How does a binder grip a sheet of beta strands whose nonpolar side chains lie among charged ones? It must shield the greasy surface from water without stranding a charge. That is the problem posed by this site on a bacterial Cupin type-2 domain-containing protein, and our candidate is a helical minibinder of 92 residues. All structures and outcomes here are computed rather than measured.

Target sequence: MGDTSVKKVESRHSPKGEMGQKYLASGVRLSMRLWEDEPPGEPAPATARDYETVGFVLKGRAELHLEGQVILLNPGDSWLVPRGSSHTYKVLETFSAVEATSPPAAVHGRDEGKDAGTKPPAKA

Starting binder: GFMRRMEEIRQEYRPRFVAVAVEGGMSRKRARRMFERMFNAFAVLAMSMMAEAESPKEEREVEDFLALMMAAFVGALQDMKDKGDYIFNDNS

This is the structural model for those sequences.
């Protein structure tokens, strides 16, 4: 259960962001991810997880590829990835969003090495 | 009950969110619209979780989840403001 806090994924020194993000990941087995200016790119391989995810778009545009459908995500949109659904994202315009996962059973940490399970493409 | 608790959470976090947004340069109208759309999205998730809760303890966990998400949004917005993110700029 070591992934209950949000870690800085970039070399930056903003004290406020790190403090606020840490509080988001504690207490209820909630995983919180922040998409920070994710550049356009090809989608990662699709995956399916044992939890559902809700997100809200702050800026930019992306496609959610969900069970063979392509759903456009625009600023002000929210989205839901049902538990067990095959999904990935393709960022179309520099994308920022907040997402949360809510595992009714405590299985979010099954394969959540860093951000891999919720597919923020944090890798360069 | 839960509907009242959701309204309490909305009333607690909306002014905090809007204050950060306005300090960063966003219009108050845009800030409130952004908050309400975001709150409603996560409130729908909270209602779904509440429908599956089987004890008062589980009900409190759902309420705590919604409050934690609102705190997360205020924190994320604060970080974007501190970095001078263009989302706050009025380019008009």
């Amino acid at each position: 259960m070591g992934d209950t806090s949000v870690k800085k994924v970039e070399s930056r020194h903003s004290p406020k962001g790190e403090m606020g993000q840490k509080y988001l990941a504690s207490g209820v087995r909630l995983s919180m991810r922040l998409w920070e200016d994710e550049p356009p790119g090809e989608p990662a391989p699709a995956t399916a997880r044992d939890y559902e995810t809700v997100g809200f778009v702050l800026k930019g545009r992306a496609e959610l590829h969900l069970e063979g459908q392509v759903i456009l995500l625009n600023p002000g949109d929210s989205w839901l990835v049902p538990r067990g659904s095959s999904h990935t994202y393709k960022v179309l315009e520099t994308f920022s969003a907040v997402e949360a996962t809510s595992p009714p059973a405590a299985v979010h940490g099954r394969d959540e090495g860093k951000d891999a399970g919720t597919k923020p493409p944090a890798k360069a | 009950g839960f509907m009242r608790r959701m309204e309490e959470i909305r009333q607690e976090y909306r002014p905090r969110f809007v204050a950060v947004a306005v300090e960063g340069g966003m219009s108050r109208k845009r800030a409130r619209r952004m908050f309400e759309r975001m709150f409603n999205a996560f409130a729908v998730l909270a209602m779904s979780m509440m429908a599956e809760a089987e004890s008062p303890k589980e009900e409190r966990e759902v309420e705590d989840f919604l409050a934690l998400m609102m705190a997360a949004f205020v924190g994320a917005l604060q970080d974007m403001k501190d970095k001078g993110d263009y989302i706050f700029n009025d380019n008009s």

Every replacement is in the binder, and each mutant is built from the current lead, initially the starting design.

Does M38->Y gain or lose affinity against the current lead? Neither; predicted affinity is conserved, and the lead stays. In helix 2, methionine rests against target F56. Tyrosine also reaches target V98, but the binder shifts and its F73 loses that same partner, so the two effects may cancel.

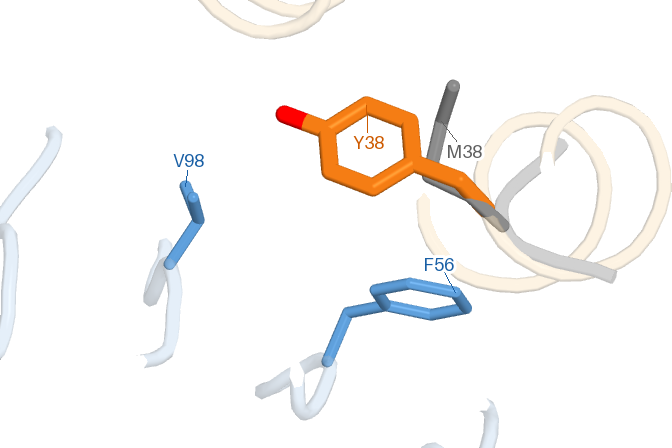
M38->Y beside target F56 and V98, with the old side chain gray, the new one orange and target residues blue. These views use one predicted model apiece and draw its polar contacts as dashes; a bond that most other predictions lack is treated as absent in the text.

Would you expect R37->W, D64->L and A72->T together to destabilise the complex? Yes, it is predicted to be less stable. In helix 2, R37 lies against target F56 and hydrogen-bonds to the backbone of target G76. In helix 3, A72 meets target L24 and M32, while D64 has no steady partner. The mutant cannot be placed reliably, so we cannot tell which replacement hurts.

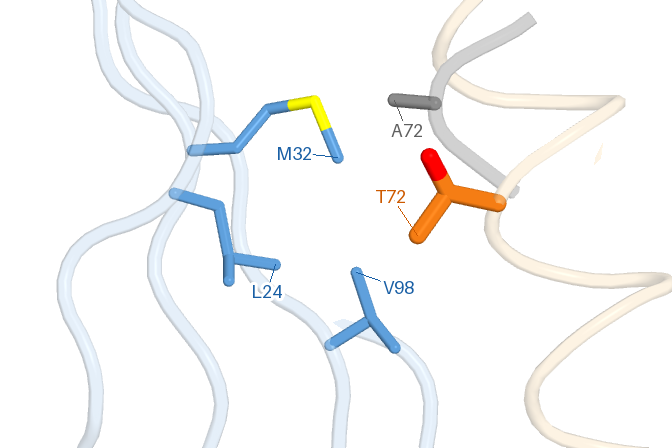
A72->T with target L24, M32 and V98.

Is F65->A bad news for binding? No, predicted binding rises greatly, and this becomes the current lead. The helix 3 phenylalanine touches target L30 and A100, whereas alanine keeps only L30. The binder resettles: its S48 now hydrogen-bonds to target E52, its M49 meets target R29, and its L68 meets target A25, although its F42 leaves target G55. The bulky ring probably obstructs a better fit of both helices.

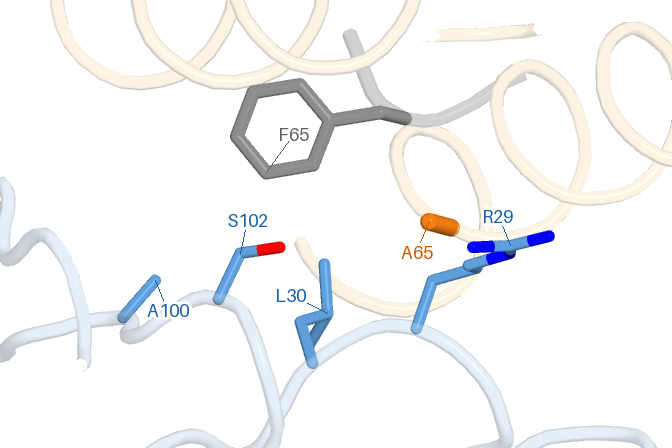
F65->A with target R29, L30, A100 and S102.

Can you tell me whether a mutant with S48->Y, A65->W and L68->W binds more tightly or more loosely? Far more loosely, by prediction. Large aromatics replace the serine bonded to target E52 and the residues touching target L30 and A25, and no dependable arrangement emerges. Crowding at position 65 would fit the previous result, but any of the three could contribute.

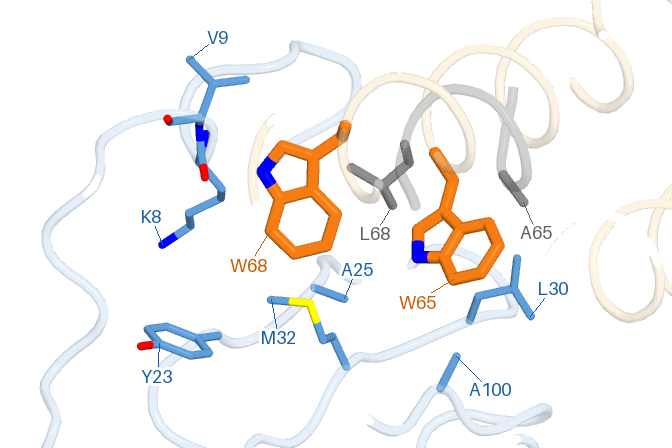
L68->W and A65->W among target K8, V9, Y23, A25, L30, M32 and A100.

Which binds more strongly, L68->F or the current lead? The lead is predicted to. This helix 3 position trades target A25 for V6, and binder A76 loses target L24. The ring may suit the space beside that strand less well than leucine does.

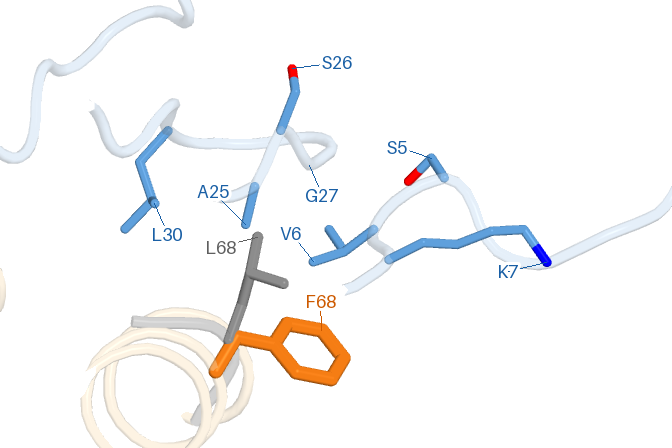
L68->F near target V6, A25 and L30.

Does Y86->D gain or lose affinity? It gains predicted affinity and becomes the current lead. In the loop after helix 3, tyrosine simply leans on target K59, whereas aspartate forms a salt bridge with it. Pairing opposite charges is the likely benefit, though binder F42 also picks up target M32.

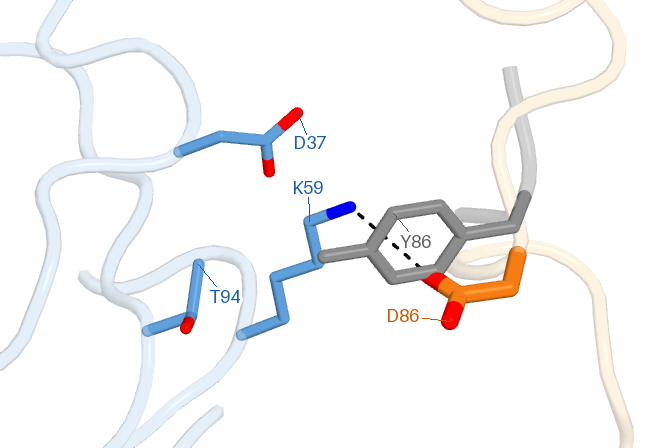
Y86->D with target D37, K59 and T94.

Would you expect D79->Q to destabilise the complex? Yes, the modelled complex is less stable. The helix 3 aspartate hydrogen-bonds to target S11. Glutamine bonds to the backbone of target E10 instead, and binder F42 loses target M32. Apparently one hydrogen bond need not substitute for another.

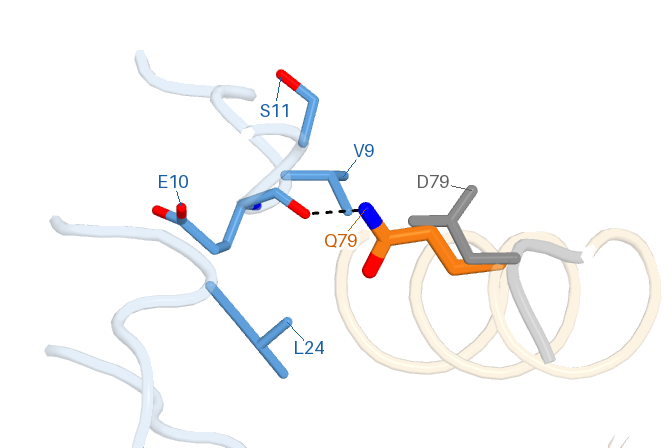
D79->Q with target V9, E10, S11 and L24.

Are A72->V, F73->M and A76->V bad news for binding? No, predicted binding rises, and all three enter the current lead. Along helix 3, position 72 adds target L24 to its contact with M32. Position 73 gives up target F56 and L58 but keeps V98, and position 76 moves from target L24 to V98. Redistributing nonpolar bulk may match the sheet better, although no single replacement can take the credit.

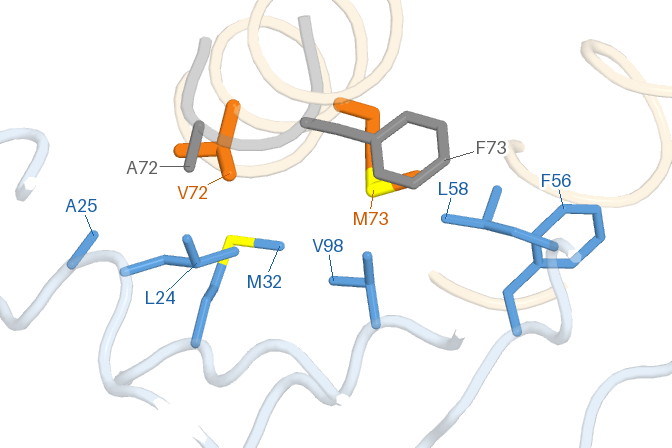
A72->V and F73->M with target L24, A25, M32, F56, L58 and V98.

Would you say I87->W binds more tightly or more loosely? Neither; it is predicted to bind about as well, so the lead stands. The loop isoleucine touches target L58. Tryptophan keeps that contact, hydrogen-bonds to the L58 backbone and reaches target K59. Binder D85, however, stops resting against K59, which may offset the gain.

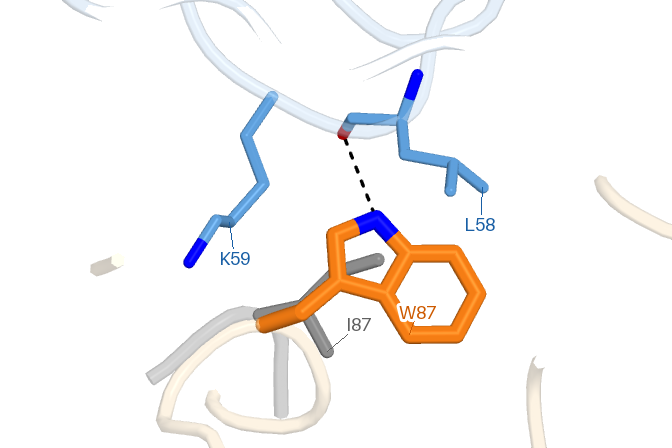
I87->W beside target L58 and K59.

How would you rank E61->K against the current lead? Their predicted binding looks equivalent, and the lead is unchanged. The helix 3 glutamate lies against target R29, while lysine makes a salt bridge to target D3, and binder A65 loses target L30. A new charge pair does not guarantee a net benefit.

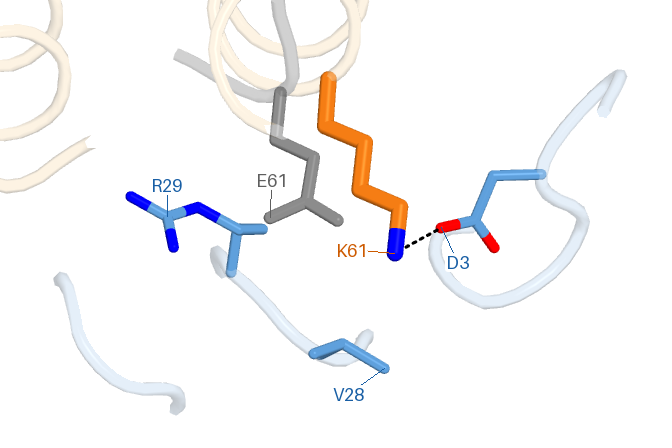
E61->K with target D3, V28 and R29.

Does a mutant with M49->Q, V72->F and K83->L gain or lose affinity? It loses predicted affinity. In helix 2, glutamine exchanges methionine's packing against target R29, L30 and S102 for hydrogen bonds to R29 and S102. Phenylalanine keeps target M32 but leaves L24 for V6 and A25, and leucine gives up the salt bridge to target E36. Binder E52 also loses its salt bridge to target R83, and binder V76 loses target V98, so several causes are plausible.

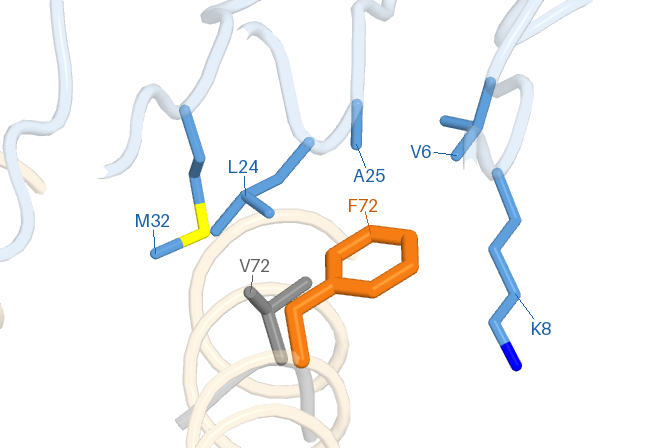
V72->F with target V6, K8, L24, A25 and M32.

Should P56->E, Q78->E and I87->F destabilise the complex? No, predicted stability stays about the same, and we keep the lead. Positions 56 and 78 in helix 3 have no lasting target contact before or after. Phenylalanine at 87 keeps target L58 and, like tryptophan, gains packing against target K59 as binder D85 loses it.

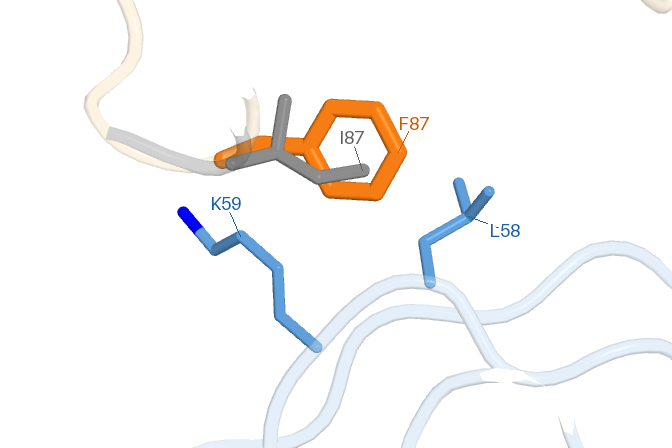
I87->F beside target L58 and K59.

Are M3->E, V20->I and D86->P bad news? No, the prediction is neutral, and the lead remains. The two helix 1 positions do not engage the target. Proline only grazes target K59, so that salt bridge goes, as does the one between binder E52 and target R83. The contacts do not explain this tolerance. Perhaps the earlier gain at 86 owes as much to removing tyrosine as to adding charge.

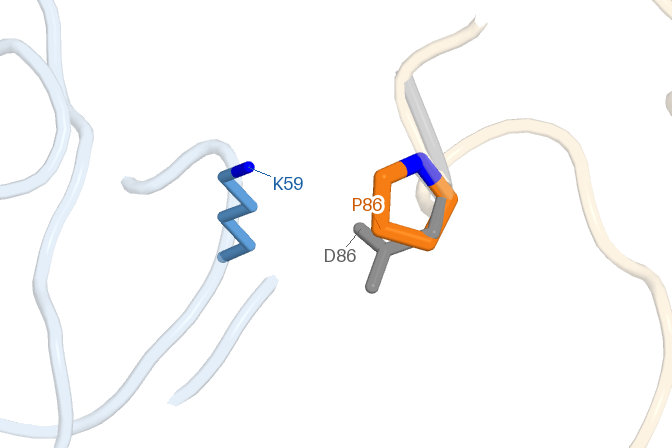
D86->P beside target K59.

Can you tell me whether M80->Q binds more tightly or more loosely? Neither, by prediction, so methionine stays. In helix 3 it lies against target L58 and K59, whereas glutamine hydrogen-bonds to target E36. Where nonpolar and charged surface meet, either kind of contact seems to serve.

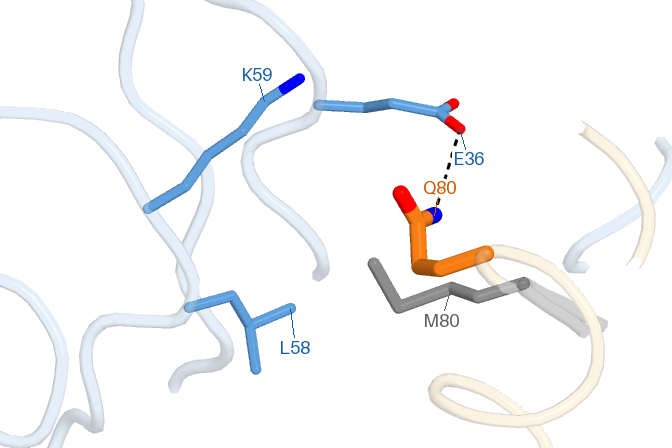
M80->Q with target E36, L58 and K59.

Which binds more strongly, the current lead or a mutant with R37->K, M69->Q and V72->A? The lead has the stronger predicted binding. Lysine preserves the contact with target F56. Glutamine at 69 in helix 3 keeps target L30 and M32 but loses A100, alanine at 72 loses target L24, and binder V76 leaves target V98. The salt bridge to target R83 also disappears. Thinner packing and a polar amide in greasy surroundings are plausible costs.

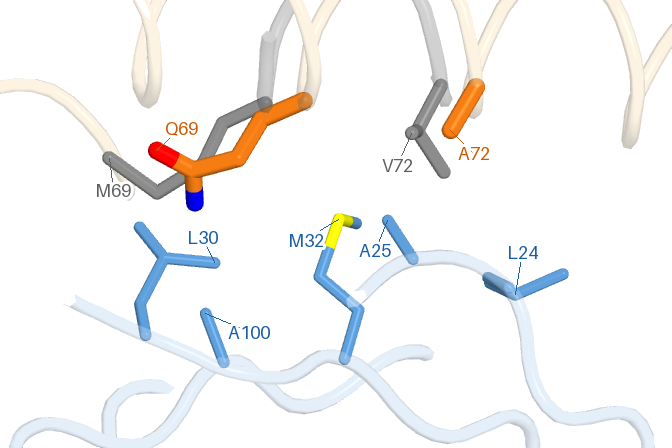
M69->Q and V72->A with target L24, A25, L30, M32 and A100.

Do M69->P, D85->W and I87->W together gain or lose affinity? They lose predicted affinity. Proline no longer reaches target A100 and, lacking a backbone amide hydrogen, may distort helix 3. Tryptophan at 85 only brushes the target, while that at 87 keeps target L58. The binder shifts, and neither 85 nor 86 retains its salt bridge to target K59. Either the helix or the loop could be responsible.

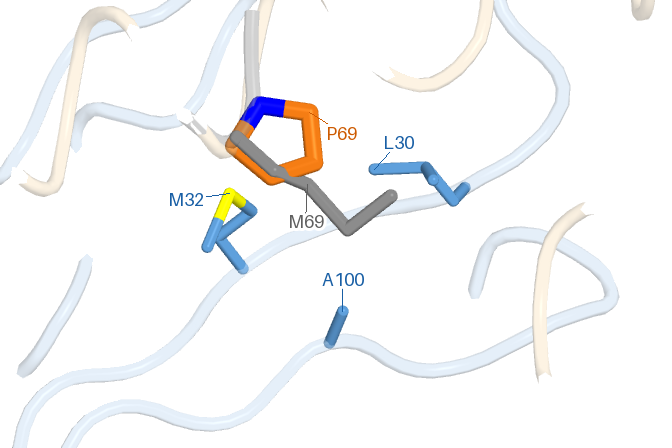
M69->P with target L30, M32 and A100.

Would you expect V62->R to destabilise the complex? No, computed stability is about the same, and the lead holds. This helix 3 valine scarcely reaches target R29. Arginine lies against it but brings positive charges together, so packing and repulsion may balance. Binder A65 also loses target L30.

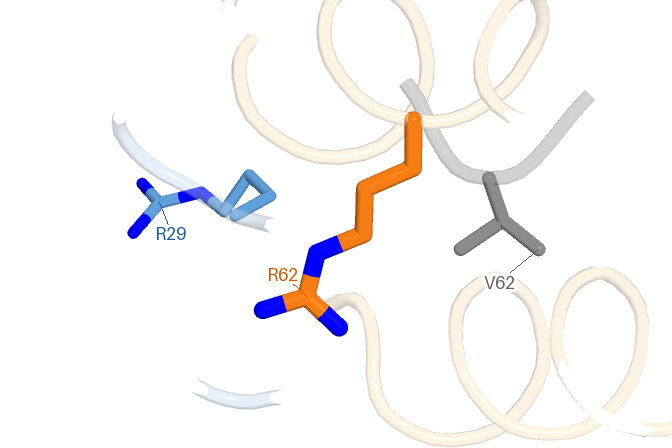
V62->R beside target R29.

Are R37->K, E61->K and L68->V bad news for binding? No, predicted binding is much the same, and the lead stays. Lysine at 37 keeps target F56 and adds G76. Positions 61 and 68 let go of target R29 and V6 respectively, and binder A65 loses target L30, suggesting that these particular loop contacts contribute little.

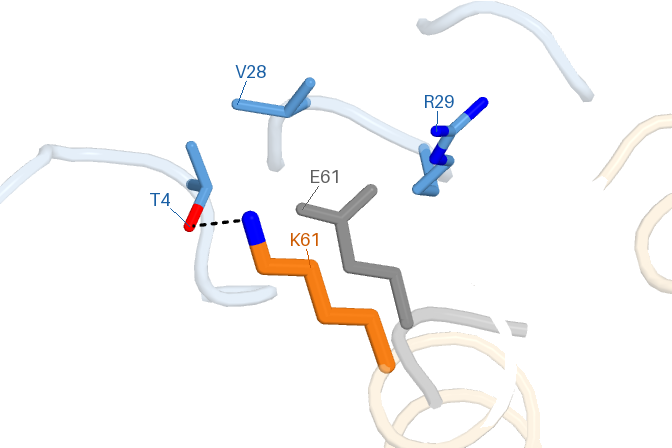
E61->K with target T4, V28 and R29.

The best design overall carries F65->A, A72->V, F73->M, A76->V and Y86->D, and is predicted to bind far better than the start.

Final binder: GFMRRMEEIRQEYRPRFVAVAVEGGMSRKRARRMFERMFNAFAVLAMSMMAEAESPKEEREVEDALALMMAVMVGVLQDMKDKGDDIFNDNS

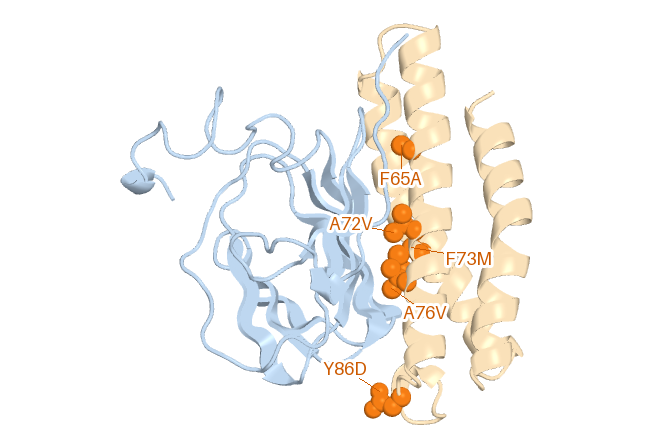
The whole final complex, with the target pale blue, the binder pale orange and side chains that differ from the start as orange spheres.

So what does this target want? The predictions favor two helices laying nonpolar side chains across its sheet. From helix 2, binder M34, M38, F42 and L45 cover target F56, V54 and A100. From helix 3, binder M69, V72, M73 and V76 cover target L24, L30, M32, V98 and A100. These helix 3 positions fare best with moderate hydrophobic bulk, and the clearest preference is for a small residue at binder position 65.

Around that core, the favored design pairs binder S48 with target E52, binder E52 with target R83, binder K83 with target E36, and binder D85 and D86 with target K59. Parts of the rim are forgiving, with alternatives tolerated at binder positions 61, 62, 80, 86 and 87.

The predictions argue against aromatic rings at binder positions 65 and 68, tyrosine at 86 and glutamine in place of aspartate at 79. Less certainly, because those replacements come in groups, they also discourage a polar residue or proline at 69, departures from valine at 72, and removing the charges at 83 and 85.